# Nanobody swaps against a Sphingomonas DUF3617 domain-containing protein

The target, a DUF3617 domain-containing protein from Sphingomonas: MMMRRCAAAAALCLSLAACGSKPTVDETNASVEDVSQAVREASGEEGLLRPGKWQSSVTIEKMSVPGMPPEAAERMQSAMQQPRTAEACLTEEQAKEPGANFFAGNDNCRYDHFRMKGGKIDAQMRCASGAATQVMKMAGTYSSTSYDMRMESDTTGGEAGQAMTMTMRVESRRTGDCDEKAS

The starting nanobody, numbered sequentially: QVQLQESGGGLVQPGGSLRLSCSASGSIGFTLRMGWYRQALGKQRELVANIYMNGYAKYIDSVKGRFTISRDNAKNMVYLQMNSLKPEDTAVYFCNAGFLGIGIFRSDGDYWGQGTQVTVSS

Folding the sequences together gives this model.
Amino acid sequence: MMMRRCAAAAALCLSLAACGSKPTVDETNASVEDVSQAVREASGEEGLLRPGKWQSSVTIEKMSVPGMPPEAAERMQSAMQQPRTAEACLTEEQAKEPGANFFAGNDNCRYDHFRMKGGKIDAQMRCASGAATQVMKMAGTYSSTSYDMRMESDTTGGEAGQAMTMTMRVESRRTGDCDEKAS
Amino acid sequence: QVQLQESGGGLVQPGGSLRLSCSASGSIGFTLRMGWYRQALGKQRELVANIYMNGYAKYIDSVKGRFTISRDNAKNMVYLQMNSLKPEDTAVYFCNAGFLGIGIFRSDGDYWGQGTQVTVSS
């Protein structure tokens, strides 16, 4: 049948898809760069996050260190309940390069899986630090102007004193346009 | 990517002092834990001291009373004041840190520095 009518309907569908759909990514046993590229390809020209001024906070919900005395562990737990905050400008250039750094990761990491669908993220990765292995799990939601992730981290093996388990919440949102000049 | 840079190593006579520094840079964030490890020639790397974000510090027995670990949270710096140095303290000293990002660009992880040599000899 006529491609002309399908082309017109496809143009309308593309408009609706661009307005309503969120990227889908499903990677397994993948490098940080592979995931970054998959996210970049899936998010297209719009990118994943809208450029602008973003405010972020990290709240450590629980931390366990083997061998820490109970009194020190209790004071640590109390101190950790205060969120740590920062503000940063996400430029248009940075928004087009989501990178593993968007959600946690560094060059010494590899994803067991990374899934994005319908504004939800679920991921697990393994990172090396000397002889230690850090396993991080991430789950949460995002939009073009916000994200909210719960993360779990378990560092095992390695040198004495590296071992630790932790859970935390990461919250970020766009609060406006960037300031005109960074100083 | 977080980078740890040590400084302050050198040659010193027995009984002398050195102050090691380590900075964490390359990402916006903070350290949950910073620590000093050392590796003497032909030996396995060993913990020397850890310090946590709330200031709790732990030392191995052989350095207690001689070494003091401290941190500057605003600058993501850790220091090791080493007093009453002994020949057995001779080693390469490494900084290690557990880092959490705060901003939208994150480099969460456990990182090692390249090491700084400390030599204690007559």
């Amino acid at each position: 049948m006529m491609m002309r009518r399908c082309a017109a309907a496809a143009a309308l569908c593309l408009s609706l898809a661009a307005c309503g759909s969120k990227p889908t990514v499903d990677e397994t046993n993948a490098s940080v760069e592979d995931v970054s590229q998959a996210v970049r390809e899936a998010s297209g020209e719009e990118g994943l996050l809208r450029p602008g001024k973003w405010q972020s906070s990290v709240t450590i919900e629980k931390m366990s260190v083997p061998g820490m005395p109970p009194e020190a562990a209790e004071r640590m737990q109390s101190a950790m309940q205060q969120p740590r905050t920062a503000e940063a400008c996400l430029t248009e250039e940075q928004a087009k390069e989501p990178g593993a750094n968007f959600f946690a990761g560094n060059d010494n990491c590899r994803y067991d899986h990374f899934r994005m669908k319908g504004g939800k993220i679920d991921a697990q990765m393994r990172c090396a630090s000397g002889a230690a292995t850090q396993v991080m799990k991430m789950a949460g939601t995002y939009s073009s102007t916000s994200y909210d992730m719960r993360m779990e981290s378990d560092t095992t093996g390695g040198e004495a004193g590296q071992a630790m388990t932790m859970t935390m919440r990461v919250e970020s949102r766009r609060t406006g346009d960037c300031d005109e000049k960074a100083s | 990517q977080v980078q740890l840079q040590e400084s302050g190593g050198g040659l010193v006579q027995p009984g002398g002092s050195l102050r090691l520094s380590c900075s964490a840079s390359g990402s916006i964030g903070f350290t949950l834990r910073m620590g000093w490890y050392r590796q003497a020639l032909g030996k396995q790397r060993e913990l020397v001291a850890n310090i946590y974000m709330n200031g709790y510090a732990k030392y191995i027995d052989s350095v207690k009373g001689r070494f003091t670990i401290s941190r500057d949270n605003a600058k993501n710096m850790v220091y090791l004041q080493m007093n009453s140095l002994k020949p057995e303290d001779t080693a390469v000293y490494f900084c290690n840190a557990g880092f959490l990002g705060i901003g939208i660009f994150r480099s969460d992880g456990d990182y090692w520095g390249q090491g700084t040599q400390v030599t204690v000899s007559s």

All structures and changes in binding here came from prediction, not measurement.

## 1. Position 30

Swapping F to I at position 30, in CDR1, was disfavored by the calculation. The ring had rested against target I60 and R84, whereas isoleucine reached only R84, suggesting it was too small to span both here. Binder W112 also lost its hydrogen bond to target S129.

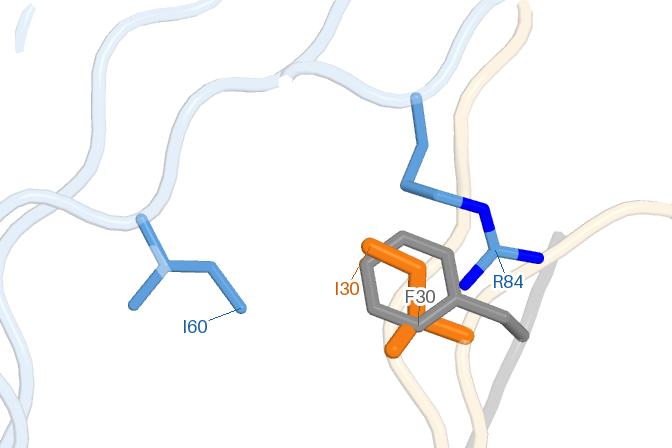
F to I at position 30, with the old side chain gray, the new one orange, and target I60 and R84 blue. Dashes in these pictures mark polar contacts in a single prediction; some don't hold up in repeat predictions, and the text doesn't count them.

## 2. Position 105

F to W at position 105, in CDR3, was expected to leave affinity about unchanged. The larger ring kept target L90 and Q94 and traded N101 for P98 and F102. The extra aromatic surface brought no evident benefit, so the starting design remained the running best.

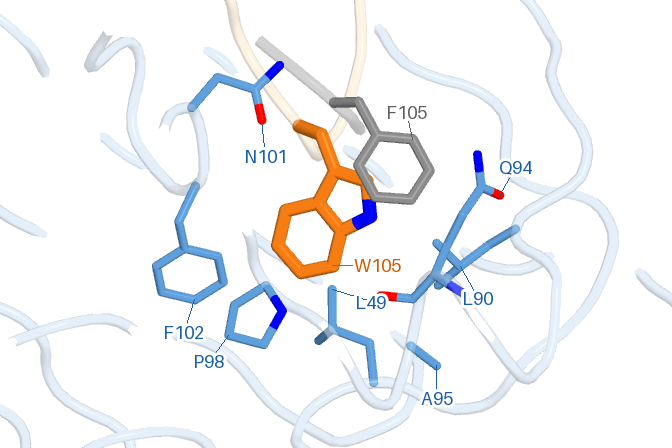
F to W at position 105, with target L90, Q94, P98, N101 and F102.

## 3. Positions 29, 53 and 107

This candidate combined G to F at position 29, M to S at position 53 and S to Y at position 107, and was strongly disfavored. Binder F29 found target strand residues including V58 and T85, and Y107 hydrogen-bonded to target Q134. However, serine gave up methionine's contacts with target I60, M63 and M76, the pose moved, and binder L100 and I102 lost some packing. No single swap could be blamed.

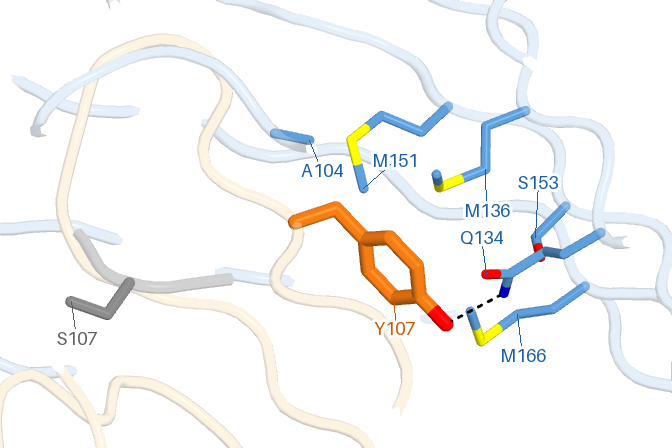
S to Y at position 107 near target Q134, M136 and M151, with the old binder overlaid on the new pose.

## 4. Positions 98, 100 and 107

Together, G to F at position 98, L to V at position 100 and S to Y at position 107 were expected to enhance affinity. Where glycine had made no lasting contact, F98 lay against target M164 and M166, whose flexible, sulfur-bearing side chains suit aromatic rings. V100 kept target M166 and M168 but lost I60, while Y107 only grazed the surface.

The added methionine packing was a plausible cause, though not an isolated one. All three CDR3 swaps entered the running best.

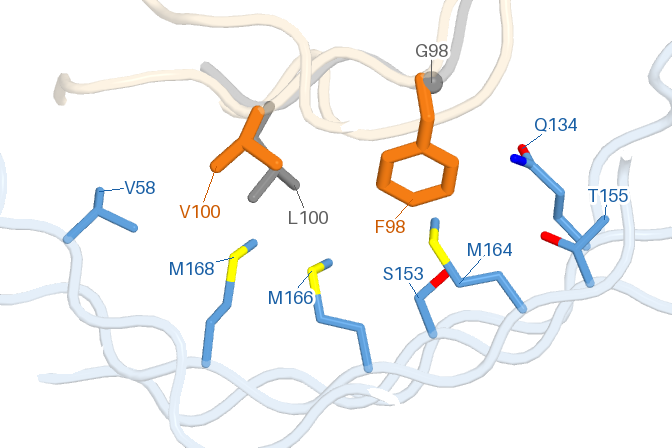
G to F at position 98 and L to V at position 100, with target M164, M166 and M168.

## 5. Position 105

The calculation was indifferent to F to Y at position 105. Tyrosine kept target L90 and N101 but lost Q94, and binder G103 and R106 lost backbone hydrogen bonds. The added hydroxyl found no partner, and phenylalanine stayed.

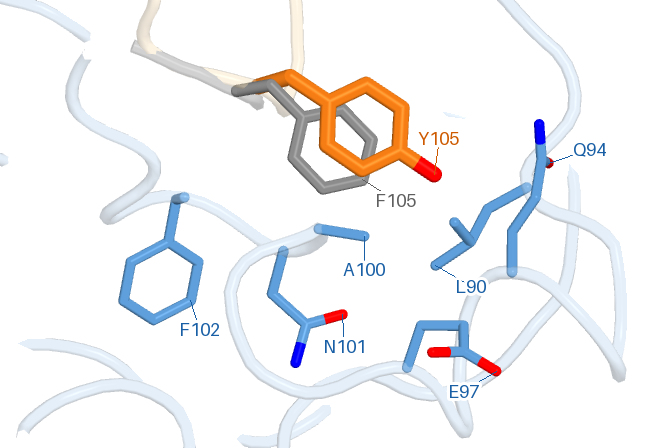
F to Y at position 105, with target L90, Q94 and N101.

## 6. Position 106

R to S at position 106 was favored by the calculation. Arginine had contacted target F102, F103 and V170 and made a backbone hydrogen bond with N101; serine kept only V170. Nearby, the binder's backbone exchanged its bonds to target Y147 for new ones, from G103 to target S56 and from I104 to target S56 and S172.

The smaller residue may have let CDR3 settle against the target's strands. This candidate became the running best.

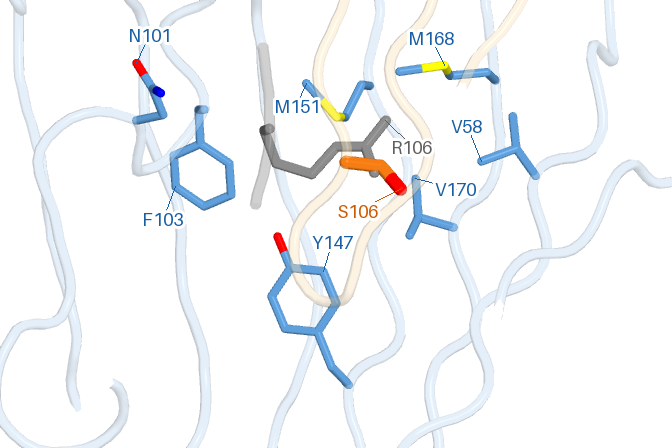
R to S at position 106, with target N101, F103, Y147 and V170.

## 7. Position 53

On its own, M to S at position 53, in CDR2, was expected to reduce affinity. Methionine had leaned on the target's helical M76, which serine hardly reached, and CDR3's backbone bonds to target S56 disappeared. A short polar group probably suited this greasy patch poorly.

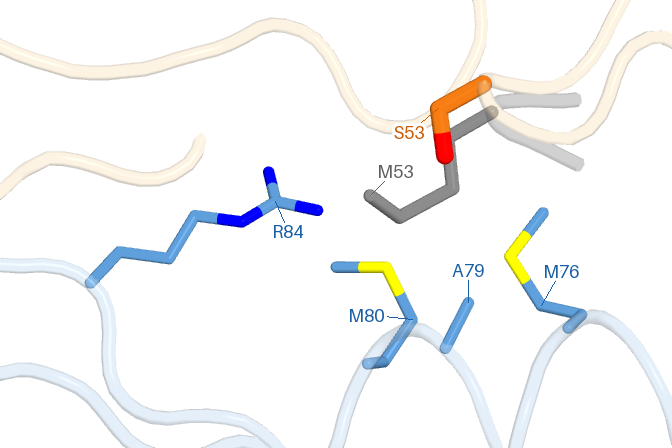
M to S at position 53, with target M76 and M80.

## 8. Position 108

D to A at position 108 left predicted affinity about level and was not kept. Aspartate had hydrogen-bonded to target Q134 and S153; alanine bonded to Q134 through its backbone and still touched target M168. Perhaps the carboxylate's bonds only just repaid the cost of shedding water.

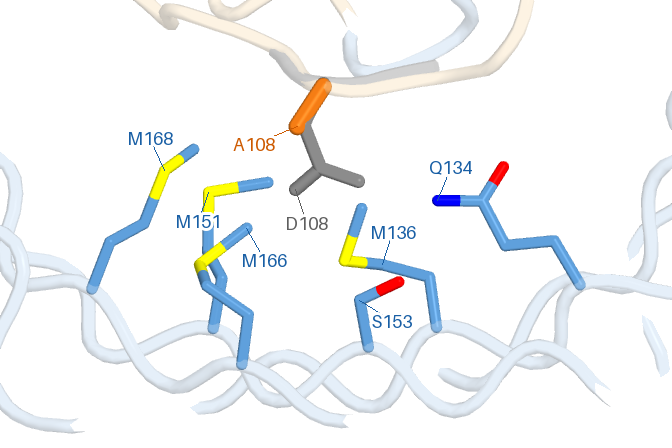
D to A at position 108, with target Q134, S153 and M168.

## 9. Positions 32, 52 and 54

L to G at position 32, Y to R at position 52 and N to G at position 54 were together expected to reduce affinity sharply. The old residues had covered target M63, V65, M68, M76 and M166. No reliable pose emerged, so the new contacts were unknown, but stripping nonpolar cover from these methionines was a likely problem.

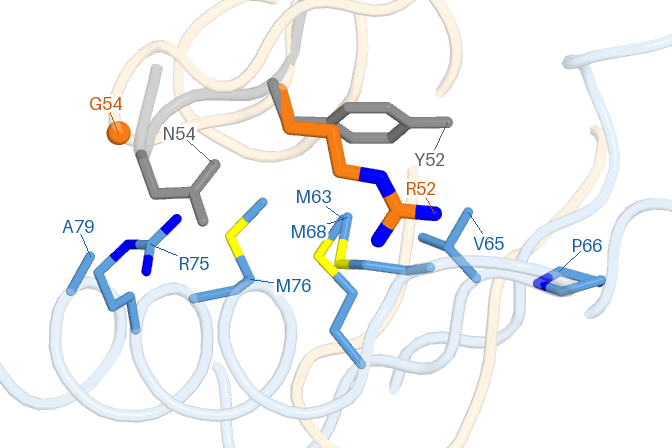
Y to R at position 52 and N to G at position 54, overlaid on the earlier pose near target M63, M68 and M76.

## 10. Position 54

Taken alone, N to G at position 54 was neither favored nor disfavored. Glycine gave up a hydrogen bond to the target's A72 backbone and only brushed M76. Asparagine stayed, but this tolerance pointed toward the other swaps, or the combination, as the previous candidate's trouble.

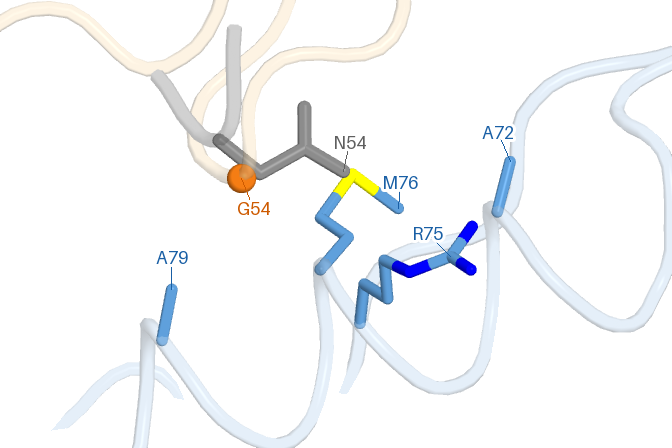
N to G at position 54, with target A72 and M76.

## 11. Positions 32, 53 and 105

A candidate with L to Y at position 32, M to I at position 53 and F to L at position 105 was heavily disfavored. Y32 reached additional target methionines, but I53 scarcely met target M76, and L105 left target L49, F102 and Y147 for the polar Q94 and N101. Binder I104 also lost its bond to target S56. These losses apparently outweighed any gain.

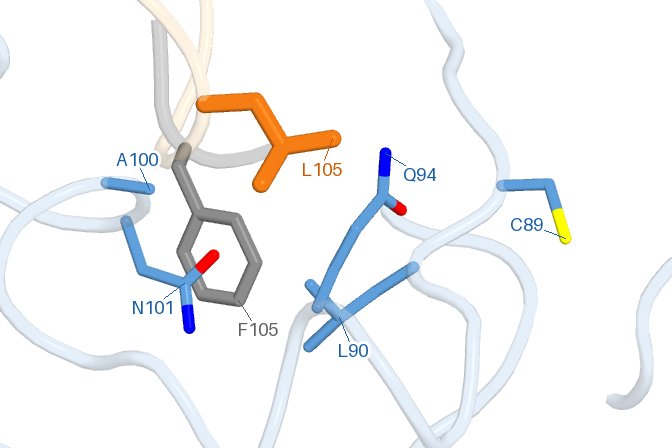
F to L at position 105 near target Q94 and N101, with the old binder overlaid on the new pose.

## 12. Position 32

L to I at position 32 made little difference to expected affinity. Isoleucine kept target M63 and M166 and added M164, so either aliphatic shape seemed to fit these pliable neighbors. The running best kept leucine.

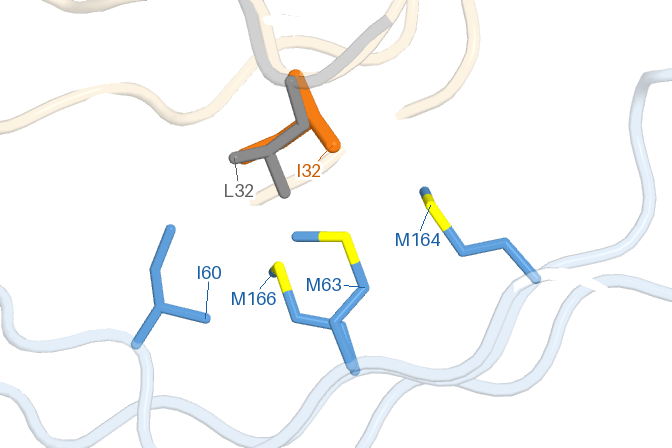
L to I at position 32, with target M63, M164 and M166.

## 13. Positions 28, 30 and 108

Combining I to L at position 28, F to I at position 30 and D to Y at position 108 was disfavored. L28 made no lasting contact, while I30 this time held both target I60 and R84. Y108 spread onto target M136 and M151 and bonded to the E152 backbone, replacing bonds to Q134 and S153. The position 30 swap was suspect from its earlier showing, but the contacts gave no clear explanation.

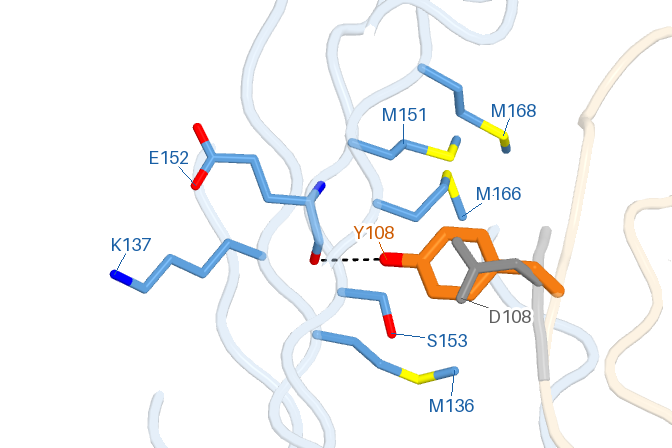
D to Y at position 108, with target M136, M151, E152 and S153.

## 14. Positions 30, 52 and 107

F to R at position 30, Y to S at position 52 and Y to M at position 107 were jointly expected to reduce affinity greatly. The binder could not be placed with confidence. Losing the F30 and Y52 rings, which had covered target I60 and the patch around M68, probably mattered more than losing the lightly engaged Y107.

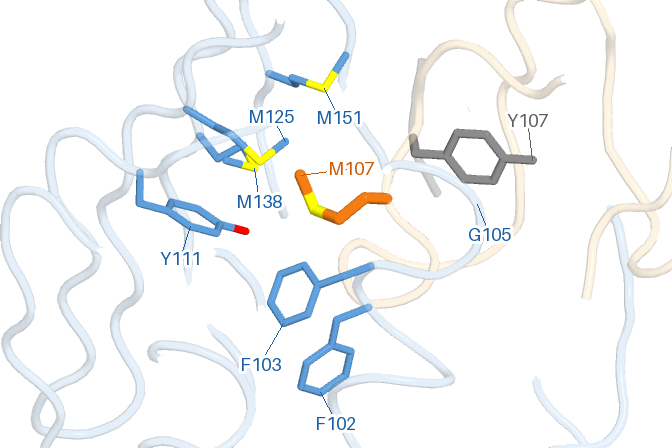
Y to M at position 107, with target F102, F103 and M151.

## 15. Positions 28, 54 and 98

With I to R at position 28, N to S at position 54 and F to K at position 98, predicted affinity held about steady. R28 bonded to the target's E87 backbone, and S54 kept target M76. K98 lost target M166 but retained M164 and bonded to T155, so lysine's long chain may have partly replaced the ring. None was carried forward.

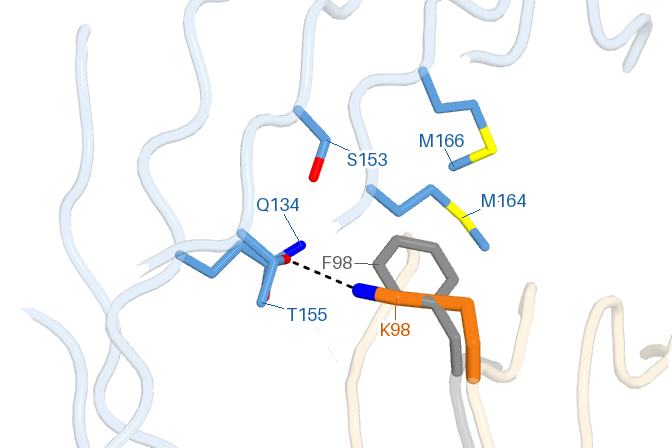
F to K at position 98, with target T155, M164 and M166.

## 16. Position 107

The swap of Y to D at position 107 was disfavored. Neither residue did more than skim the target, but binder I104 lost its bond to target S172, and F105 left target L49 and Y147. The cost seemed indirect, perhaps through a change in loop shape.

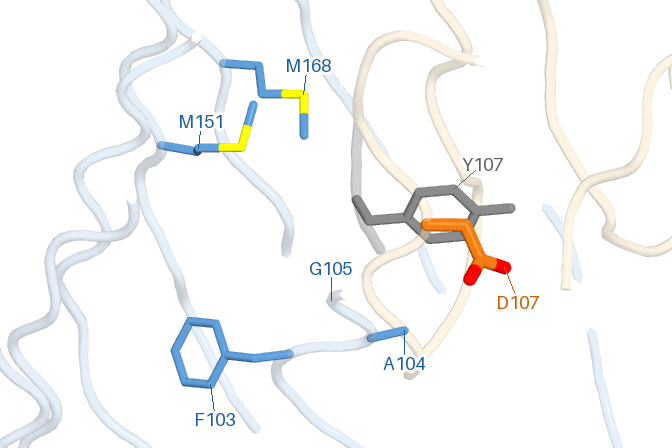
Y to D at position 107, with target A104, M151 and M168.

## 17. Position 109

G to R at position 109 was expected to have little effect on affinity. Glycine had hardly met the target, whereas arginine touched target C127 and hydrogen-bonded to Q134 and the F103 and A104 backbones. Why these additions brought no gain was unclear, and glycine stayed.

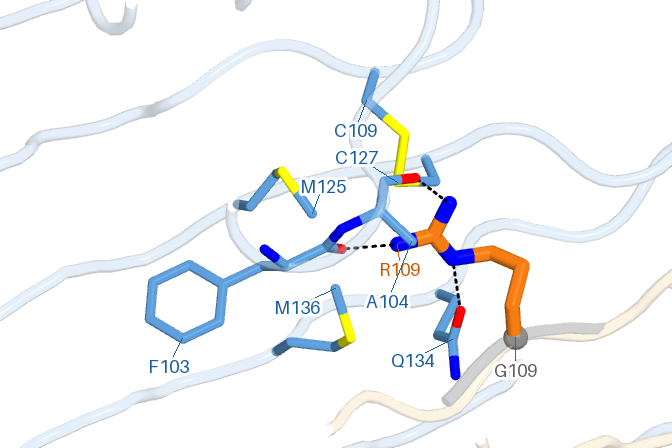
G to R at position 109, with target F103, A104, C127 and Q134.

## 18. Position 100

V to T at position 100 was expected to reduce affinity. Both residues touched target M168, but with threonine, CDR3 lost its backbone bonds to target S56 and S172. Replacing a methyl with a hydroxyl in nonpolar surroundings may have unsettled the loop.

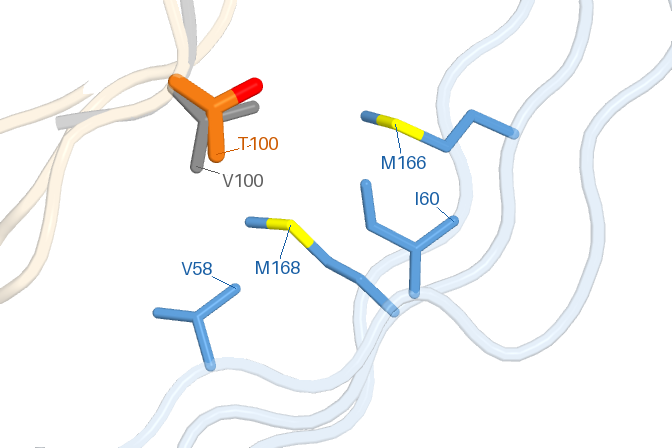
V to T at position 100, with target V58, I60, M166 and M168.

## What the predictions favored

The overall best was candidate 6, carrying F98, V100, S106 and Y107: QVQLQESGGGLVQPGGSLRLSCSASGSIGFTLRMGWYRQALGKQRELVANIYMNGYAKYIDSVKGRFTISRDNAKNMVYLQMNSLKPEDTAVYFCNAFFVGIGIFSYDGDYWGQGTQVTVSS

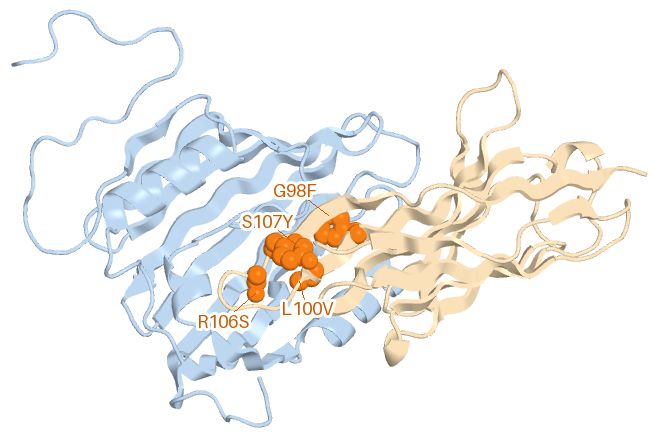
The final complex, with the target pale blue, the binder pale orange and side chains that differ from the start as orange spheres.

The predictions favored nonpolar cover for this methionine-rich target. On the binder, that meant rings at positions 30 and 52, leucine or isoleucine at 32, methionine at 53 and valine at 100. They also favored a small serine at 106 and a CDR3 whose G103 and I104 backbone bonded to target S56 and S172, with I102, I104 and an aromatic residue at 105 packed alongside. Binder R33, Y37, R45 and N50 supplied polar links to the target's E159–Q162 loop, though none was varied.

Binder positions 54, 108 and 109 tolerated the single swaps tried, but extra contacts alone did not promise better predicted affinity. The changes to avoid were short polar residues at 53 or 100, aspartate at 107, isoleucine at 30, and combinations that stripped large nonpolar side chains from CDR1 and CDR2.